Changing a nanobody against a HEPN domain-containing protein

The target is a HEPN domain-containing protein from Thermoprotei.

Target sequence: MIREEALDWLEGALVDLNEAKEAFKRGSYHLAVFLSHQAVEKALKAYIIGFKRVRPPRSHDLLELLHVAGLELEVSDVELLTELSPYYVIARYPNAGLRKPWREIAEGTARRFLSIAEKVVHLVKQMFNHSS

Starting nanobody and first template, numbered sequentially: QVQLQESGGGLVQAGESLRLSCAASGGTSSINTMGWFRQAPGKEREFVASILVRSGKTYAMDFVKGRFTISRDNSKNTLYLQMNSLKPEDTAVYYCAASVKRYSPLRADGYDYWGQGTQVTVSS

In silico complex, binder last:
């Protein structure tokens, strides 16, 4: 059931976004950034399944997922998504050559990533609401 | 006013290489995305590859992956398309395109400025 699977991905994105907001409020900026990435990834996968009717790529690269989804964004938002994308890779491979630990993520950086995650998740949610 | 001029097209044999250039002039600091499209006779204009100017992140269609490479020289405001292992089906007019604000790289209507095109002909 393609629509149910797409809605399951969207629910996962909304859960991750809410958890990202809570982590941000607590000052856990590395967690907020990781969950922001996960929220965007799941939202894009939900859109690909629900509206493109294809299997999403097995990818954590947010730009690749965005291209498959075909969602139009402003270039400044896309550049921010490219900045967010490595934070999932870094979380999976903590020794991937970073000179600074995750716990040094600035509040302003986490706020920008949380903001773009909210924008993307909201956009996808609206698409599901208007199509039903 | 951004102006784009392609060069480097021509007639080549299958299996050979060509490098296309696109010189950008005018208000080039406002360009955020650049891309290559192509149009074969009797076909719709199709997306080939794009590059985000700030990050350098690229995207290319599967039919050219491994054969074509998009790149940009920021100091010369010049976009390149290196085309290797050319096939007769690559014969087309190649267009350089640029976008200022919107990111919709696969769609021609997502680009604000266009060059005049350069012909690439690959004979068997």
């Amino acid at each position: 059931m393609i629509r149910e699977e797409a809605l399951d991905w969207l629910e996962g994105a909304l859960v991750d976004l809410n958890e990202a907001k809570e982590a941000f409020k607590r000052g856990s900026y590395h967690l907020a950034v990781f969950l922001s990435h996960q929220a965007v990834e799941k939202a894009l996968k939900a859109y690909i399944i629900g509206f493109k009717r294809v299997r999403p790529p097995r990818s954590h690269d947010l730009l690749e997922l965005l291209h498959v989804a075909g969602l139009e964004l402003e270039v400044s938002d896309v550049e921010l998504l490219t900045e967010l994308s490595p934070y999932y890779v870094i979380a999976r491979y903590p020794n991937a050559g970073l000179r600074k630990p995750w716990r040094e993520i600035a509040e302003g950086t986490a706020r920008r990533f949380l903001s773009i995650a909210e924008k993307v998740v909201h956009l996808v949610k609206q698409m599901f609401n208007h199509s039903s | 006013q951004v102006q784009l001029q392609e060069s480097g097209g021509g007639l080549v044999q299958a299996g050979e290489s060509l490098r296309l250039s696109c010189a950008a002039s005018g208000g080039t600091s406002s360009i955020n995305t650049m891309g290559w499209f192509r149009q074969a006779p009797g076909k719709e204009r199709e997306f080939v590859a794009s590059i985000l100017v700030r990050s350098g992140k690229t995207y290319a269609m599967d039919f050219v992956k491994g054969r074509f490479t998009i790149s940009r020289d920021n100091s010369k405001n010049t976009l390149y398309l290196q085309m290797n292992s050319l096939k007769p089906e690559d014969t087309a007019v190649y267009y350089c395109a640029a976008s200022v604000k919107r990111y919709s790289p696969l769609r021609a209507d997502g680009y604000d400025y266009w060059g005049q095109g350069t012909q690439v002909t690959v004979s068997s």

All structures and binding outcomes here are computed, and none has been measured.

1. Q: What does Y59F do in the nanobody's CDR2? A: Predicted binding is reduced, so the template stays. Binder Tyr59 rests against target His67, whereas the mutant cannot be placed reliably. The hydroxyl seems to matter, though the contacts do not show why.

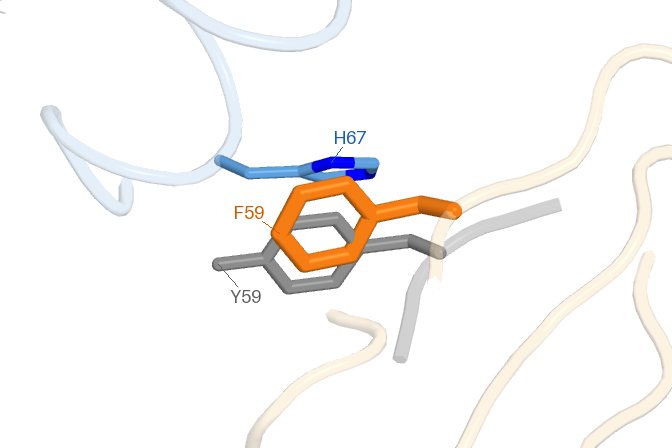
Y59F beside target His67, with the old side chain in gray, the new one in orange and the target in blue. The close-ups each come from a single predicted structure, whose polar contacts are dashed; the text goes by what most predictions agree on, which may be fewer bonds.

2. Q: How does R54K, also in CDR2, fare? A: Predicted binding is essentially unchanged, and the change is not kept. Like arginine, Lys54 lies against target Glu79 and hydrogen-bonds to it through the backbone. The salt bridge to target Glu83 disappears, as do binder Lys57's contacts with target Asp61 and Leu63, apparently at little cost.

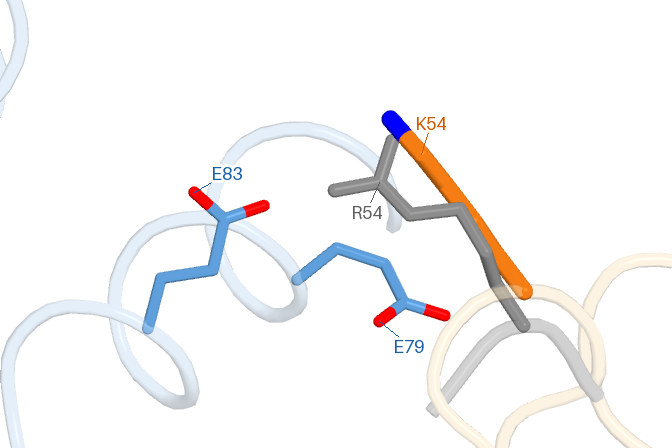
R54K with target Glu79 and Glu83.

3. Q: What follows from L52M/R102K/Y103K, spanning CDR2 and CDR3? A: The set is predicted to destabilize the complex and is dropped. In the template, Leu52 touches target Leu63, Val78 and Glu79, and Arg102 pairs with target Glu72. Binder Tyr103 sits among target Leu63, Leu66, His67, Val75 and Val78. Lysine probably suits that largely nonpolar patch poorly, but the mutant's placement is uncertain and no change is isolated.

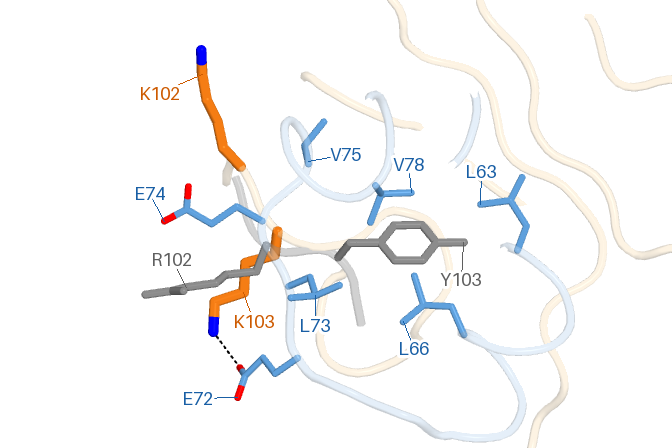
Y103K and R102K with target Leu63, Leu66, Glu72, Val75 and Val78.

4. Q: And N32S/R54S, in CDR1 and CDR2? A: Predicted affinity falls, and the template stands. Binder Asn32 contacts target Val75, while binder Arg54 reaches target Glu79 and Glu83. The mutant has no dependable bound model. Short serines may cover too little surface, at either position or both.

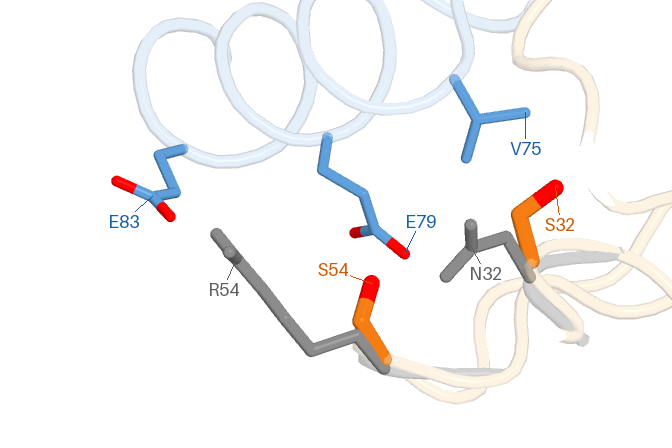
N32S/R54S overlaid on the template's pose, with target Val75, Glu79 and Glu83.

5. Q: What is the effect of L52I/R54L in CDR2? A: The pair is predicted to be harmful and is set aside. Both template residues lean on target Glu79, and how the mutant would sit is unclear. Leucine removes a positive charge beside an acidic helix, while isoleucine branches differently near target Val78. Either could be responsible.

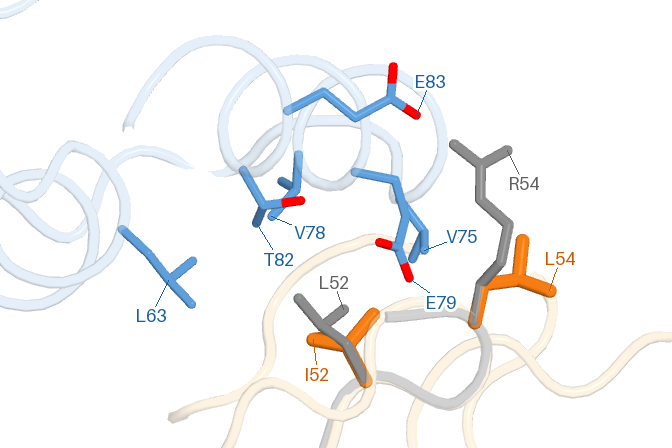
L52I/R54L laid onto the template's pose, with target Leu63, Val78, Glu79 and Glu83.

6. Q: How does S55Y/Y103H, in CDR2 and CDR3, compare with the template? A: Predicted binding is weaker, so neither change is kept. Binder Ser55 hydrogen-bonds to target Glu79 through both backbone and side chain, an arrangement bulky tyrosine may disturb. Histidine may also fill the target's nonpolar patch less well than binder Tyr103. Without a trustworthy mutant structure, both ideas remain inferences.

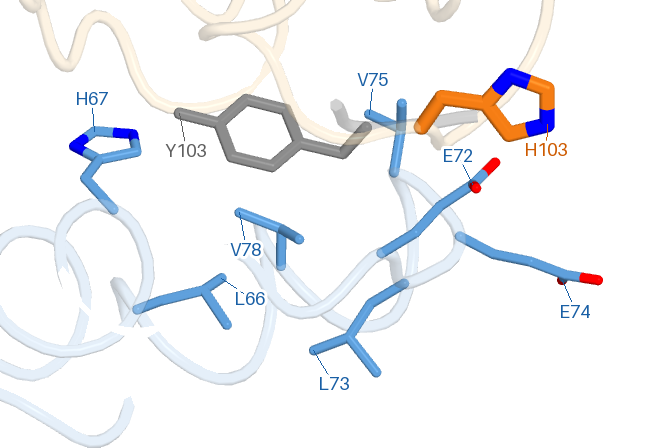
Y103H overlaid on the template's pose, with target Leu66, His67, Leu73, Val75 and Val78.

7. Q: What about R54K/K57R/K101G, across CDR2 and CDR3? A: Predicted binding is improved, and this mutant becomes the template. Binder Arg57 keeps the salt bridge to target Asp61 and the contact with target Leu63, and now reaches target Thr82 too. Binder Lys54 holds target Glu79 but loses Glu83, and binder Gly101 gives up the backbone hydrogen bond with target Val75. Since R54K alone was neutral, arginine's longer reach is a plausible cause, although K101G may contribute.

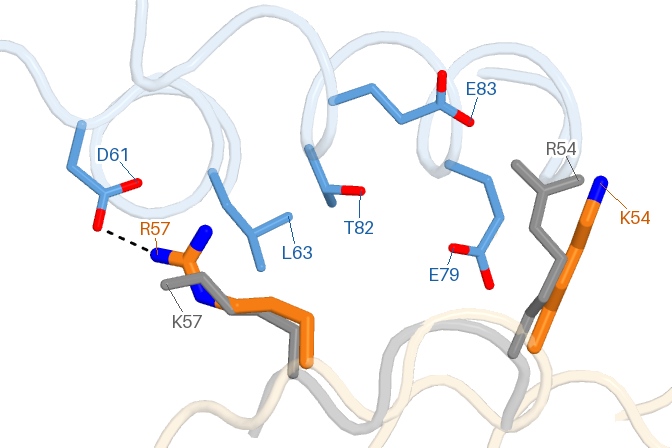
K57R and R54K with target Asp61, Leu63, Glu79, Thr82 and Glu83.

8. Q: What happens with S55E/G101P in the same loops? A: Predicted affinity falls sharply, and the template is retained. No convincing bound arrangement emerges. Glutamate replaces the serine that hydrogen-bonds to target Glu79, probably bringing like charges together. Binder Gly101 only grazes target Val75, but proline there could also distort CDR3.

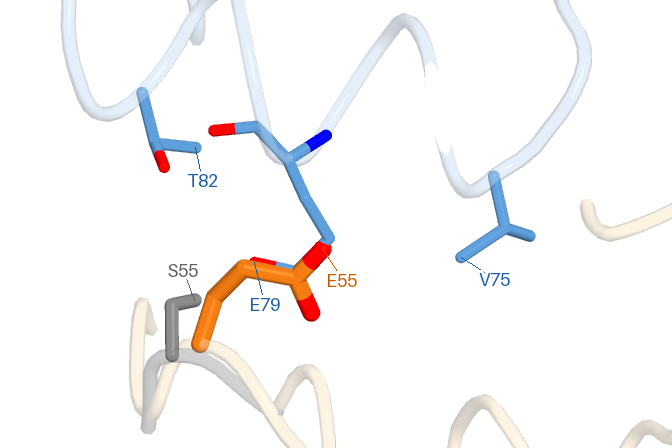
S55E laid onto the template's pose, with target Val75, Glu79 and Thr82.

9. Q: How does the complex respond to R57W in CDR2? A: Predicted binding is much weaker, so arginine stays. Binder Arg57 pairs with target Asp61 and lies along target Leu63 and Thr82, whereas the mutant's position is unresolved. Tryptophan cannot form the salt bridge open to lysine and arginine, and its rigid ring may fit poorly.

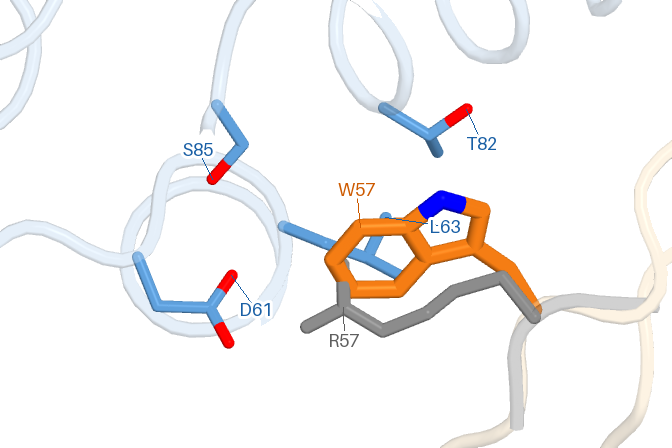
R57W overlaid on the template's pose, with target Asp61, Leu63, Thr82 and Ser85.

10. Q: What comes of S55K/Y59L, both in CDR2? A: The pair is predicted to destabilize the complex greatly and is discarded. The template's Ser55 bonds to target Glu79, and its Tyr59 now touches target Glu64 as well as His67. The mutant cannot be positioned with confidence. Lysine's complementary charge may not replace serine's close fit, or the loss of the tyrosine may dominate.

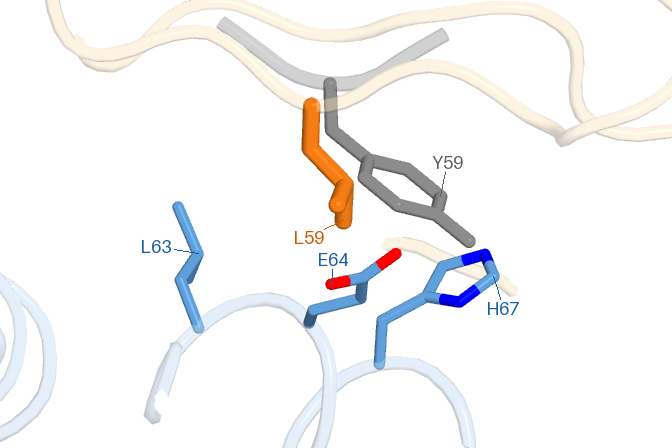
Y59L with target Leu63, Glu64 and His67.

11. Q: What does L106N do in CDR3? A: It is predicted to stabilize the complex and joins the template. Leucine merely rests on target His67, while Asn106 also hydrogen-bonds to its backbone and side chain, which likely explains the gain. Elsewhere, binder Phe47 meets target His67 and binder Arg102 meets target Glu74, although binder Asp62 comes close to the like-charged target Glu64.

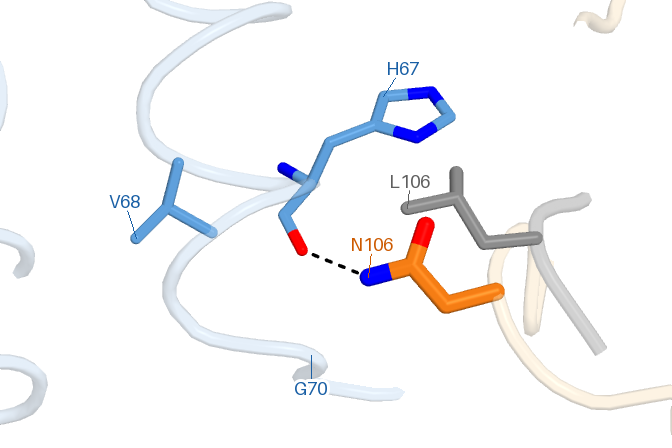
L106N with target His67, Val68 and Gly70.

12. Q: How does L52A/Y103V, in CDR2 and CDR3, fare? A: Predicted binding is greatly reduced, leaving the template as it is. Binder Leu52 covers target Val78 and Glu79. Binder Tyr103 fills the nonpolar patch and hydrogen-bonds to target His67 and the backbone of target Leu73. The mutant yields no reliable complex, perhaps because its smaller side chains leave gaps.

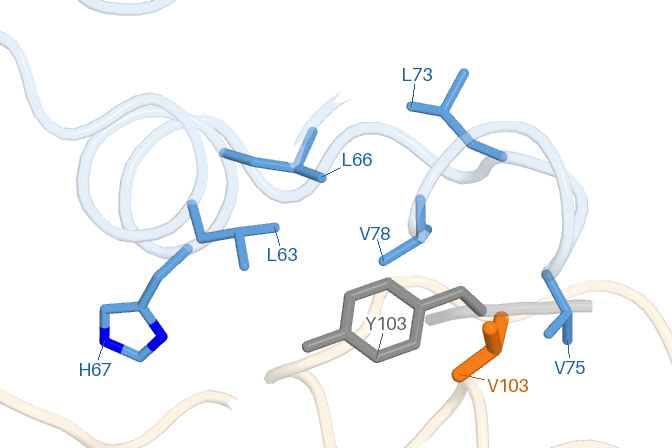
Y103V with target Leu63, Leu66, His67, Leu73, Val75 and Val78.

13. Q: And T33V/T58S, in CDR1 and CDR2? A: Predicted affinity rises, and both changes are carried forward. Binder Thr33 hardly reaches target Val75, but Val33 settles against it. Binder position 58 only brushes target Leu63 either way. In CDR3, Gly101 gains a backbone hydrogen bond with target Val75, Ser104 bonds to target Glu72, and Pro105 meets target Leu66. Binder Asp62 no longer crowds target Glu64, while binder Arg102 loses a bond to target Glu72's backbone. The valine pairing may drive the gain, but it is not tested alone.

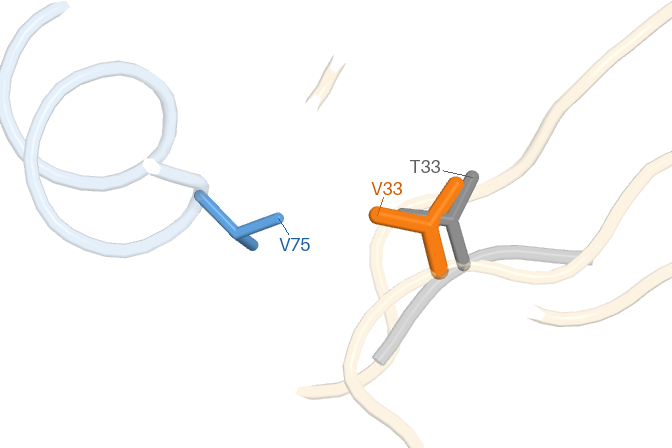
T33V with target Val75.

14. Q: What follows from Y59Q/R102Y/P105I, across CDR2 and CDR3? A: The set is predicted to be very harmful and is not adopted. It removes binder Tyr59 from target Glu64 and His67, and the charge that pairs binder Arg102 with target Glu72. It also replaces binder Pro105, which nestles against target Leu66, His67, Gly70 and Leu71 and may stiffen the loop. The new contacts are uncertain, and any of these losses could matter.

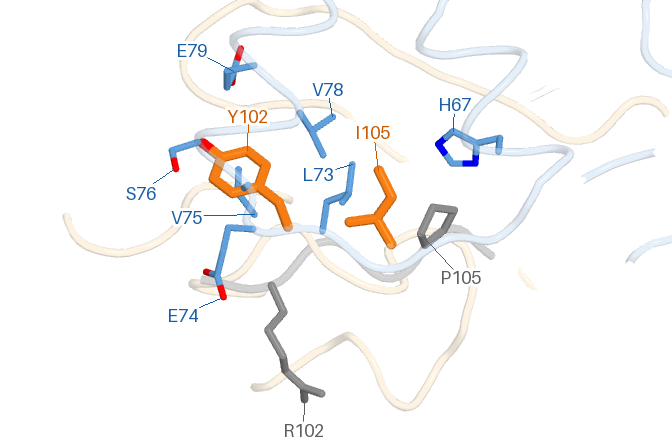
R102Y and P105I laid onto the template's pose, with target His67, Leu73, Glu74 and Val75.

15. Q: What is the effect of V53K/G101V, in CDR2 and CDR3? A: Predicted binding is stronger, making this mutant the template. Local contacts do not explain it: binder position 53 still just skims target Glu79, and binder Val101 keeps the backbone bond with target Val75. Elsewhere, binder Arg107 gains a salt bridge to target Glu72. Added positive charge or a less flexible CDR3 may help.

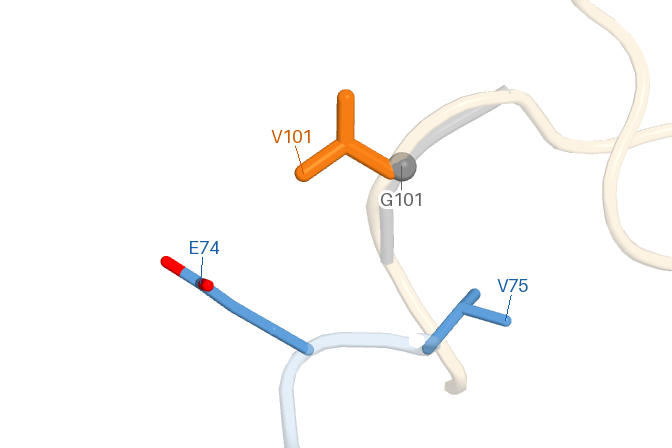
G101V with target Glu74 and Val75.

Mutant 15 is the best design overall, carrying T33V/V53K/R54K/K57R/T58S/K101V/L106N relative to the start. Its predicted binding is far stronger than the starting nanobody's, and its interface is modelled with confidence.

Final sequence: QVQLQESGGGLVQAGESLRLSCAASGGTSSINVMGWFRQAPGKEREFVASILKKSGRSYAMDFVKGRFTISRDNSKNTLYLQMNSLKPEDTAVYYCAASVVRYSPNRADGYDYWGQGTQVTVSS

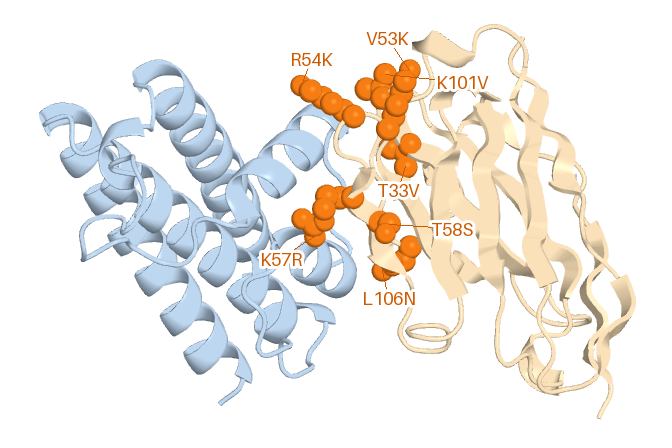
The final complex, with the target in pale blue, the binder in pale orange and side chains that differ from the start as orange spheres.

The predictions favor a binder that covers the target's nonpolar patch of Leu63, Leu66, Val75 and Val78. Binder Tyr103 is central, supported by nonpolar Val33, Leu52 and Pro105. Around target His67, they favor tyrosine at binder position 59 and hydrogen-bonding asparagine at 106.

The target's surrounding acids appear to suit positive or hydrogen-bonding partners: binder Arg57 for target Asp61, binder Arg102 and Arg107 for target Glu72, and a small Ser55, with lysine or arginine at binder position 54, for target Glu79.

Single changes argue against phenylalanine at binder position 59 and tryptophan at 57. Less certainly, because the changes came in groups, the predictions disfavor replacing binder Leu52, Tyr103 or Pro105, enlarging Ser55, removing the positive charge at 54 or 102, and putting proline at 101.